Interviewer: What surface does this minibinder cover on its target, the bacterial sulfur reduction protein DsrE?

Designer: A largely hydrophobic patch, made of one face of a helix, the strand at the end of the chain, and neighbouring strand and loop residues. All structures and binding effects discussed here are computed predictions, not measurements.

Interviewer: The target sequence is: MSNTFCVTITHCKTDGDKATLGFVVANAAQGSEKQTMVFLSSDGVYCAVPEEMVKINEGGPFAPLKDLVEKFIKAGGKIYVCTPCMKKRGITEADLIEGATPAGGAALVEWLSNGSPSVAY

The binder starts as: SNYDGYSADELIAMMRAFVENKLGIKFSENEWRQLRELAEHDRALLKIRLIALLGRDSKDYMAKAAAALQTKEGMDRFFDDFMNEAVAYANQ

The two are predicted to dock like this:
């Protein structure tokens, strides 16, 4: 059993609640001393784009998405962003928040193949 | 806690019965398999994953899950309350 955790997120603009809750979970895992990776794919790639992440503020018990993403990075969490999904949307590495890394599906498979538990949003 | 005397298999069976029959929520078979593995090997991560799944799949739990995930004490309290209800449901 590795000391790692993974959250996959496929929503941002399409479902702000899922984007937000995904990062709440990621922060909880990272704060519980699990090295945590968030894999952003499909619409979820926008969670790593500052111009788009700032628009997600669901309210109530949810902190703004921007605050959650920044907290996660500061705590040493890893963010991988699906490269084909970025290309489809015209997103470049320069558009991403510092601390987020373009990656292919092989990086996700490698992380999970080491026995990391995961949850999908 | 009322659930400390049960095996991992018993806890997951009661959890599943409560989630599926009382709450009307369906997790995938793979998600149940991972919860069972965590029940045996990493109870801290079991709490996180259960709370995350409930918050994802239930509007009734969404806000409570988000609040609970802010602190270890919140996660512990949520999990204890949830499992006490699941045990009570199983023993009715």
């Amino acid at each position: 059993m590795s000391n790692t955790f993974c959250v996959t997120i496929t929503h941002c603009k399409t479902d702000g609640d899922k984007a937000t809750l995904g990062f709440v979970v990621a922060n909880a895992a990272q704060g519980s001393e699990k090295q945590t990776m968030v894999f952003l794919s499909s619409d979820g790639v926008y969670c790593a784009v500052p111009e788009e992440m700032v628009k997600i503020n669901e309210g109530g018990p949810f902190a703004p998405l921007k605050d959650l993403v920044e907290k996660f990075i500061k705590a040493g969490g890893k963010i991988y962003v699906c490269t084909p999904c970025m290309k489809k949307r015209g997103i470049t590495e320069a558009d991403l928040i510092e601390g987020a890394t373009p990656a292919g599906g092989a990086a996700l498979v490698e992380w999970l193949s080491n026995g990391s538990p995961s949850v999908a949003y | 806690s009322n659930y400390d005397g049960y095996s991992a298999d018993e806890l997951i069976a009661m959890m599943r019965a409560f989630v599926e029959n009382k709450l009307g929520i369906k997790f995938s078979e793979n998600e149940w398999r991972q919860l069972r593995e965590l029940a045996e090997h990493d109870r801290a991560l079991l709490k996180i994953r259960l709370i995350a799944l409930l918050g994802r799949d239930s509007k009734d739990y969404m806000a409570k899950a988000a609040a609970a995930l802010q602190t270890k004490e919140g996660m512990d309290r949520f999990f204890d309350d949830f499992m006490n209800e699941a045990v009570a449901y199983a023993n009715q």

How do they meet?

Designer: The binder's third helix lies along target residues S118 to Y121, hydrogen bonding to their backbone. Its fourth helix covers the target's V24, V25, A28, P61 and F62. Each trial mutates the parent sequence, meaning the best design so far.

Interviewer: What does R56I+Q70L do?

Designer: Predicted binding is greatly reduced. In the parent, R56 hydrogen bonds to the backbone of target A120 and rests against Y121, while Q70 only grazes V24 and P61. The variant cannot be placed reliably on the target. Isoleucine cannot make arginine's side-chain hydrogen bond, a plausible cost, but the two mutations are not separated.

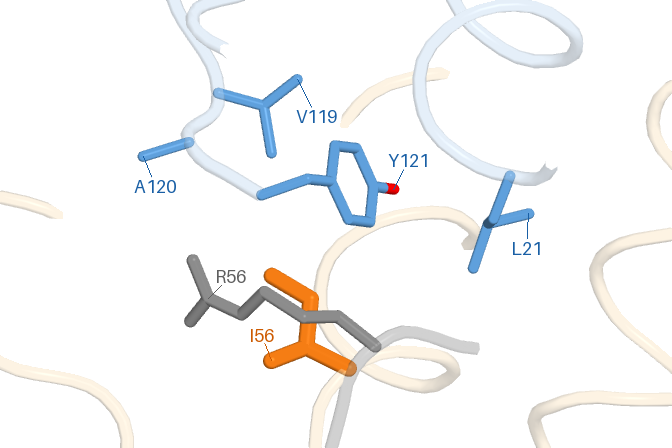
R56I beside target L21, V119, A120 and Y121, with the old side chain gray, the new one orange and target residues blue. Only one of the repeated predictions is pictured each time, with dashes for its possible hydrogen bonds; the discussion ignores those that don't recur across predictions.

Interviewer: And L53H, in the third helix?

Designer: It is a poorer predicted binder. L53 sits against target V119, and with histidine the binding arrangement becomes uncertain. A polar ring probably suits that valine less well than leucine does.

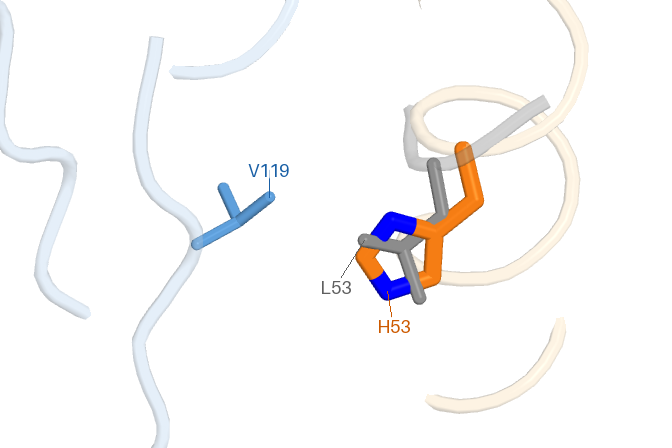
L53H next to target V119.

Interviewer: What about N30D+A39L?

Designer: Predicted binding is improved, and the pair enters the parent sequence. Both positions are in the second helix, and neither holds a contact with the target before or after, so contacts do not explain the gain. An effect on the binder's own fold is possible, but neither mutation can be credited alone.

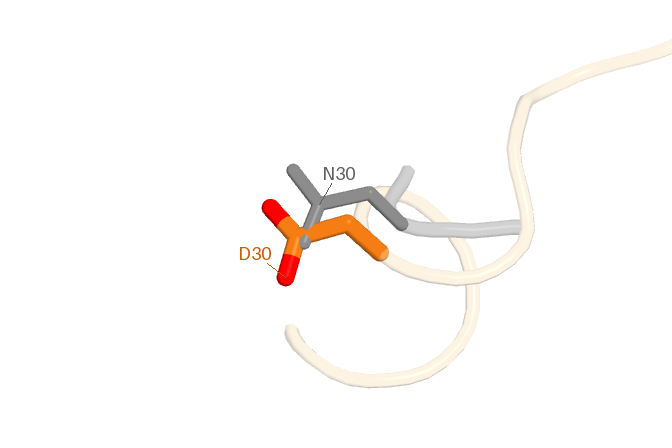
N30D, with no target residue near enough to draw.

Interviewer: How does G55Q+M75E fare?

Designer: It is predicted to impair binding severely. G55, in the third helix, brushes target L21, and M75, in the fifth, lightly touches A28 and S32. No dependable complex emerges for the variant. Glutamine may crowd the interface, or glutamate may bring charge too near a nonpolar surface.

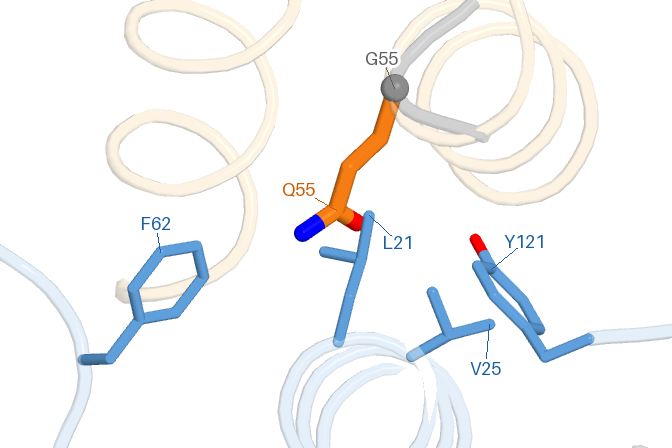
G55Q laid onto the earlier design's pose, with target L21, V25, F62 and Y121.

Interviewer: What happens with H41N?

Designer: Predicted binding is essentially unchanged, so the parent stays. H41, in the second helix, leans on target M1, and asparagine gives up that contact. Touching the target's first residue from here appears dispensable.

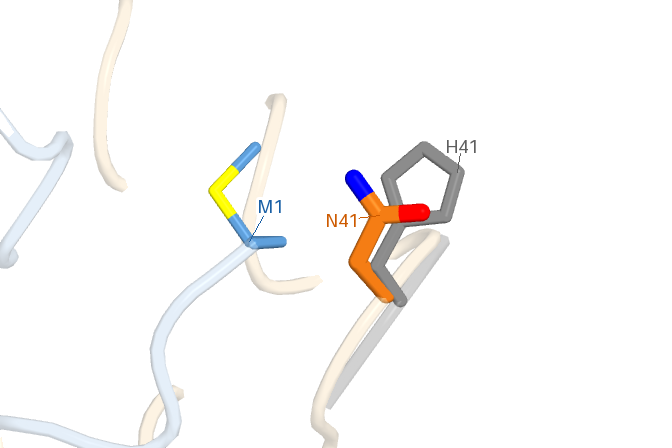
H41N near target M1.

Interviewer: And D42R, in the adjoining loop?

Designer: Predicted binding is reduced. D42 forms a salt bridge with target K34. Arginine instead reaches M1 and P117 and hydrogen bonds to the backbone of S2, while binder I48 gains contact with target F5. These additions apparently cannot make up for replacing a complementary charge with a like one.

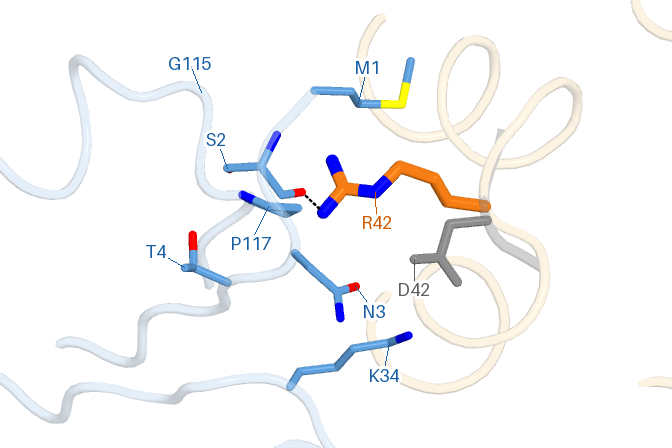
D42R among target M1, S2, N3, T4, K34, G115 and P117.

Interviewer: What does L69D do in the fourth helix?

Designer: It makes a much poorer predicted binder. L69 nestles against V24, V25 and A28 on the target helix, and the aspartate variant finds no well-defined placement. That nonpolar patch offers nothing to compensate a carboxylate for losing water.

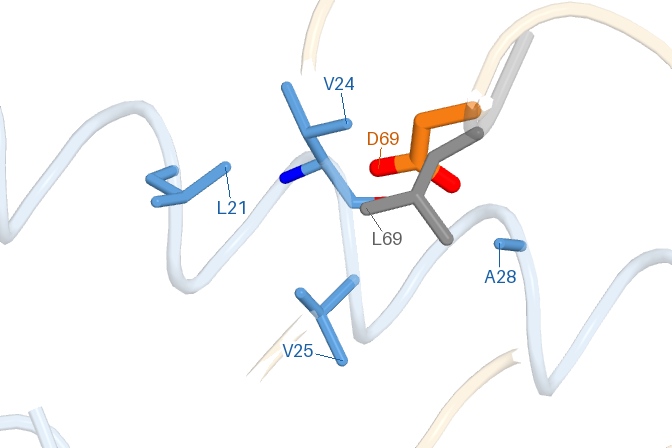
L69D laid onto the earlier design's pose, with target L21, V24, V25 and A28.

Interviewer: How about A52Y+A66L?

Designer: Predicted binding is sharply reduced. A52 touches target V25 and V119, and its backbone hydrogen bonds to Y121. A66 lies against P61 and F62. With both enlarged, the complex is no longer predicted with confidence. Crowding is a reasonable guess, though it could arise at either site.

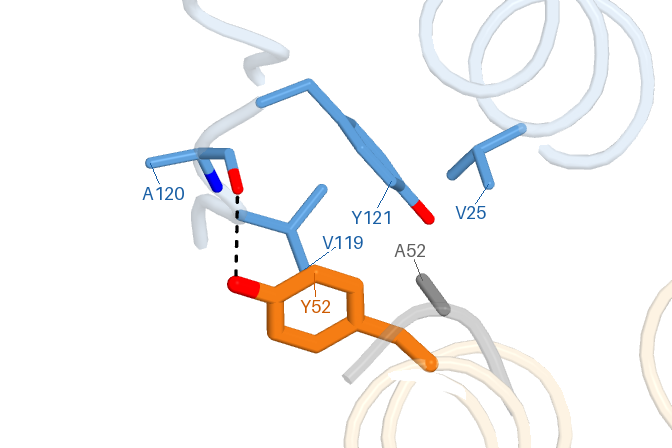
A52Y with target V25, V119, A120 and Y121.

Interviewer: And A52G?

Designer: Predicted binding is greatly improved, and G52 joins the parent sequence. The contacts with target V25 and V119 disappear, while the backbone hydrogen bond to Y121 remains. Glycine usually destabilizes a helix, and lost contacts do not explain a gain. My inference is that the space is so tight that even a methyl group hinders the helix from settling against the target.

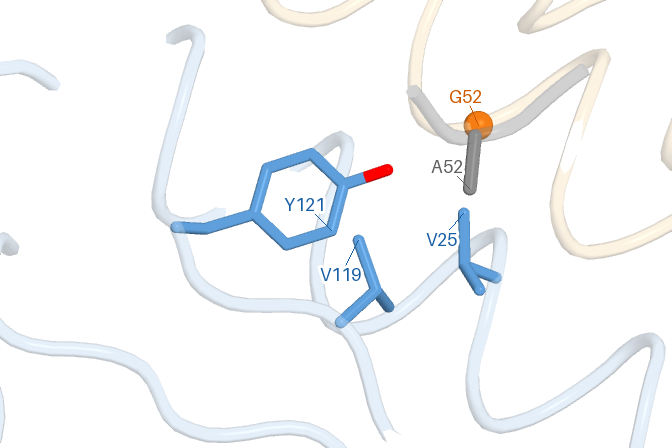
A52G with target V25, V119 and Y121.

Interviewer: What comes of L69R?

Designer: It is predicted to impair binding heavily. Leucine's fit against target V24, V25 and A28 gives way to an uncertain complex. With aspartate also faring badly, this patch seems to reject charge of either sign.

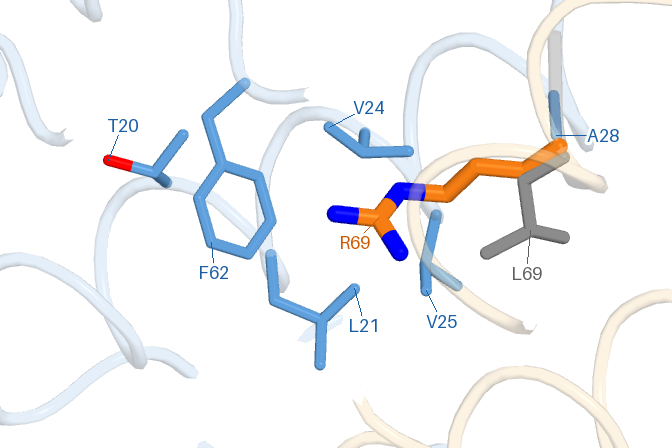
L69R laid onto the earlier design's pose, with target T20, L21, V24, V25, A28 and F62.

Interviewer: What about K47Q+G52A?

Designer: That is a far poorer predicted binder. Position 47, in the third helix, stays clear of the target as either residue. The restored alanine keeps the backbone hydrogen bond and presses against target V25, V119 and Y121. Since A52G alone helps so much, its reversal is the likely cause, although K47Q may contribute.

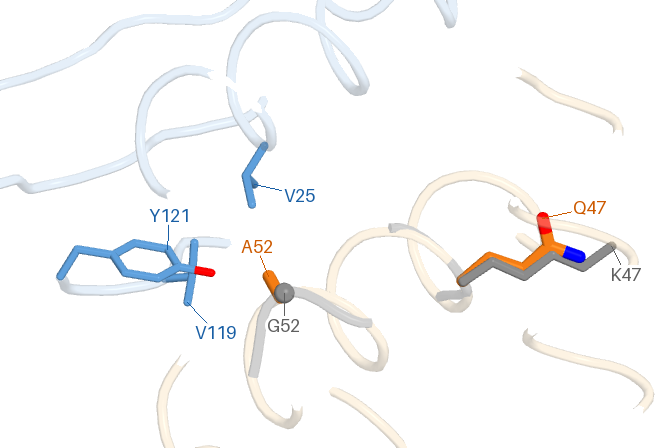
G52A from the K47Q+G52A variant, with target V25, V119 and Y121.

Interviewer: How does R49Q turn out?

Designer: It is predicted to improve binding and is carried forward. R49, in the third helix, hydrogen bonds to the backbone of target S118. Glutamine keeps that bond and adds contacts with F5 and V119, while binder I48 also meets F5. A shorter, neutral side chain probably fits this hydrophobic stretch better while still satisfying the backbone.

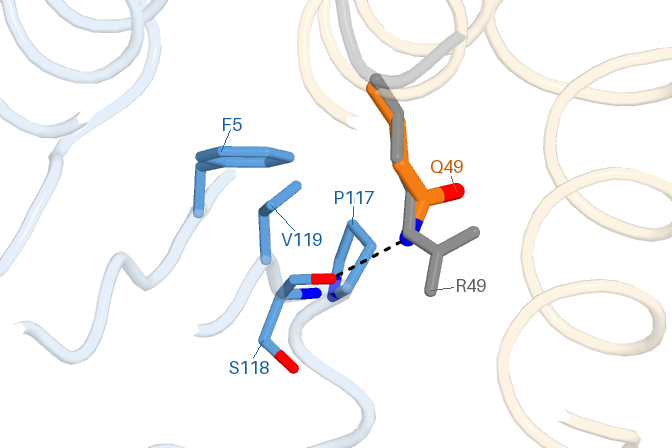
R49Q with target F5, P117, S118 and V119.

Interviewer: And A67E?

Designer: Predicted binding stays about level, and the parent is kept. Alanine and glutamate both just skim target P61 from the fourth helix. The position seems peripheral enough for a charge to remain in water.

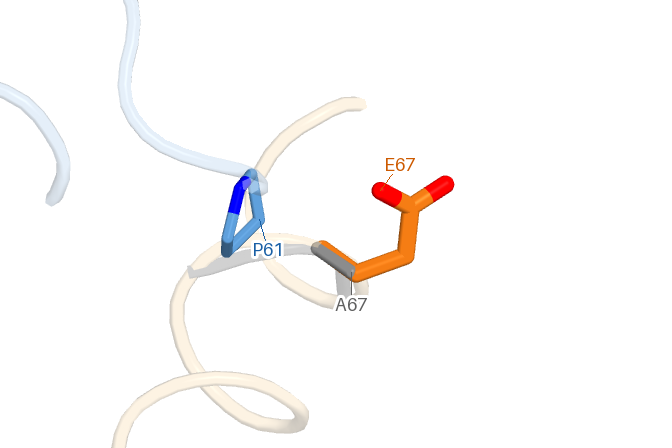
A67E beside target P61.

Interviewer: What does M62R do on that same helix?

Designer: Predicted binding is strongly reduced. M62 lies against target D17 and F62. Arginine retains both contacts and adds a salt bridge to D17, so the contacts alone would suggest a gain. Perhaps shielding its charge beside the phenylalanine costs more than the salt bridge returns.

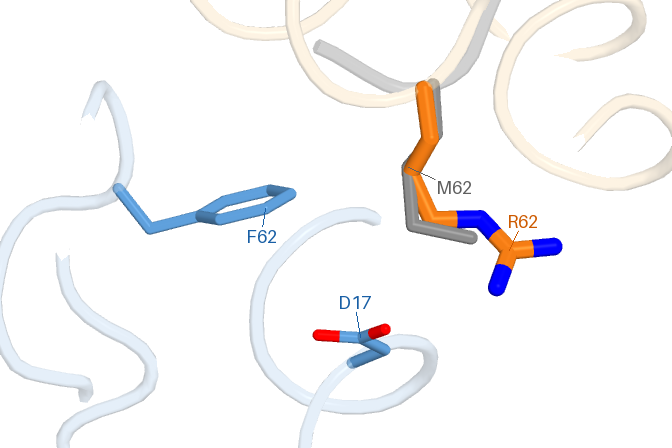
M62R with target D17 and F62.

Interviewer: What about A13R?

Designer: Predicted binding is practically unchanged, so it is not adopted. Neither residue engages the target from this site in the first helix. Binder I48 loses its contact with target F5, which suggests that this contact matters little by itself.

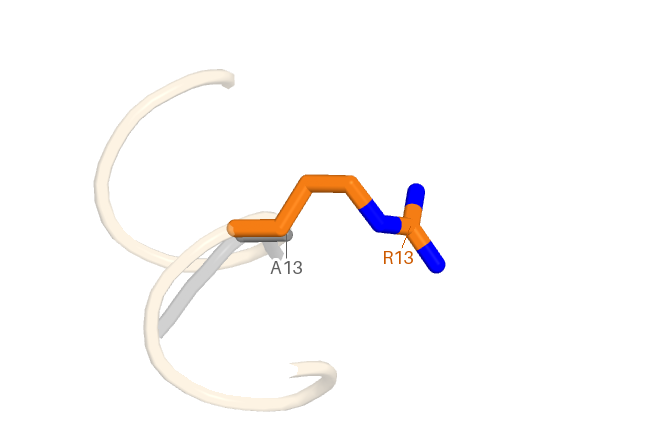
A13R, with no target residue within drawing range.

Interviewer: And L69Y?

Designer: It is a much poorer predicted binder. Tyrosine touches target V24, V25 and A28 just as leucine does, but binder I48 loses contact with A28. The larger ring may nudge the surfaces apart, implying that size and shape matter here as well as charge.

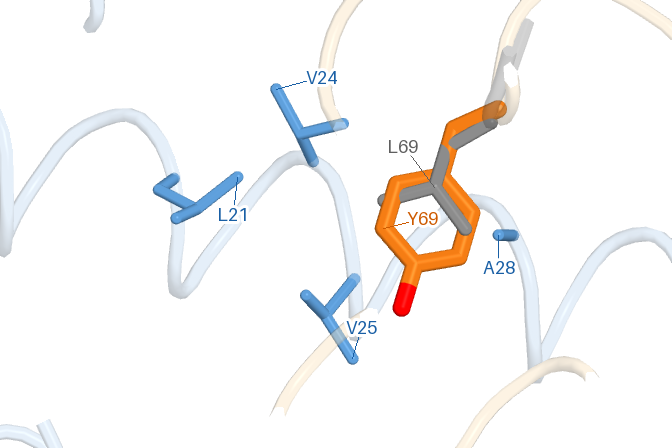
L69Y with target L21, V24, V25 and A28.

Interviewer: Which design comes out best overall?

Designer: The one carrying N30D+A39L+R49Q+A52G. It is a far better predicted binder than the start, and its interface is modelled with confidence.

Its sequence is: SNYDGYSADELIAMMRAFVENKLGIKFSEDEWRQLRELLEHDRALLKIQLIGLLGRDSKDYMAKAAAALQTKEGMDRFFDDFMNEAVAYANQ

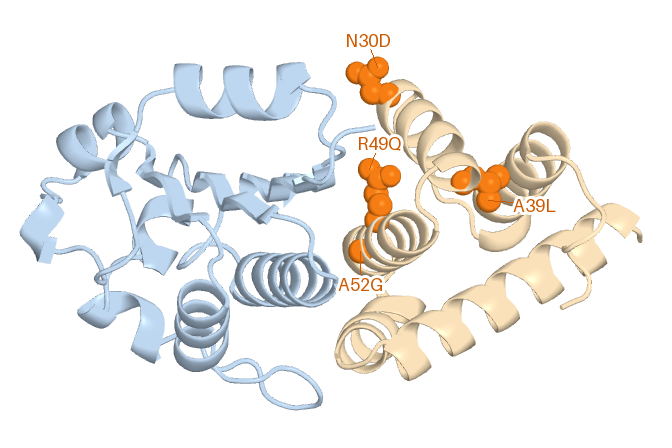
The whole final complex, with the target pale blue, the binder pale orange and side chains that differ from the start as orange spheres.

Interviewer: So what does this target want from a binder?

Designer: The predictions favor a close-fitting helix along the target's terminal strand. On the binder, that means glycine at 52, with its backbone bonded to target Y121, neutral glutamine at 49 bonding to S118, and leucine at 53 against V119. R56 supplies a further bond to A120, though its evidence comes only from a paired mutation.

They also favor nonpolar side chains of moderate size on the neighbouring patch, with binder L69 against target V24, V25 and A28, and binder M62 against target F62. At the edge, binder D42 complements target K34. Binder L45, I48, A63 and A66 add nonpolar contacts but are not varied singly, while positions 13, 41 and 67 tolerate the substitutions tried.

The things to avoid are a side chain at 52, histidine at 53, arginine at 42 or 62, and charge or a bulky ring at 69. On this surface, a close fit appears to matter more for predicted binding than extra contacts.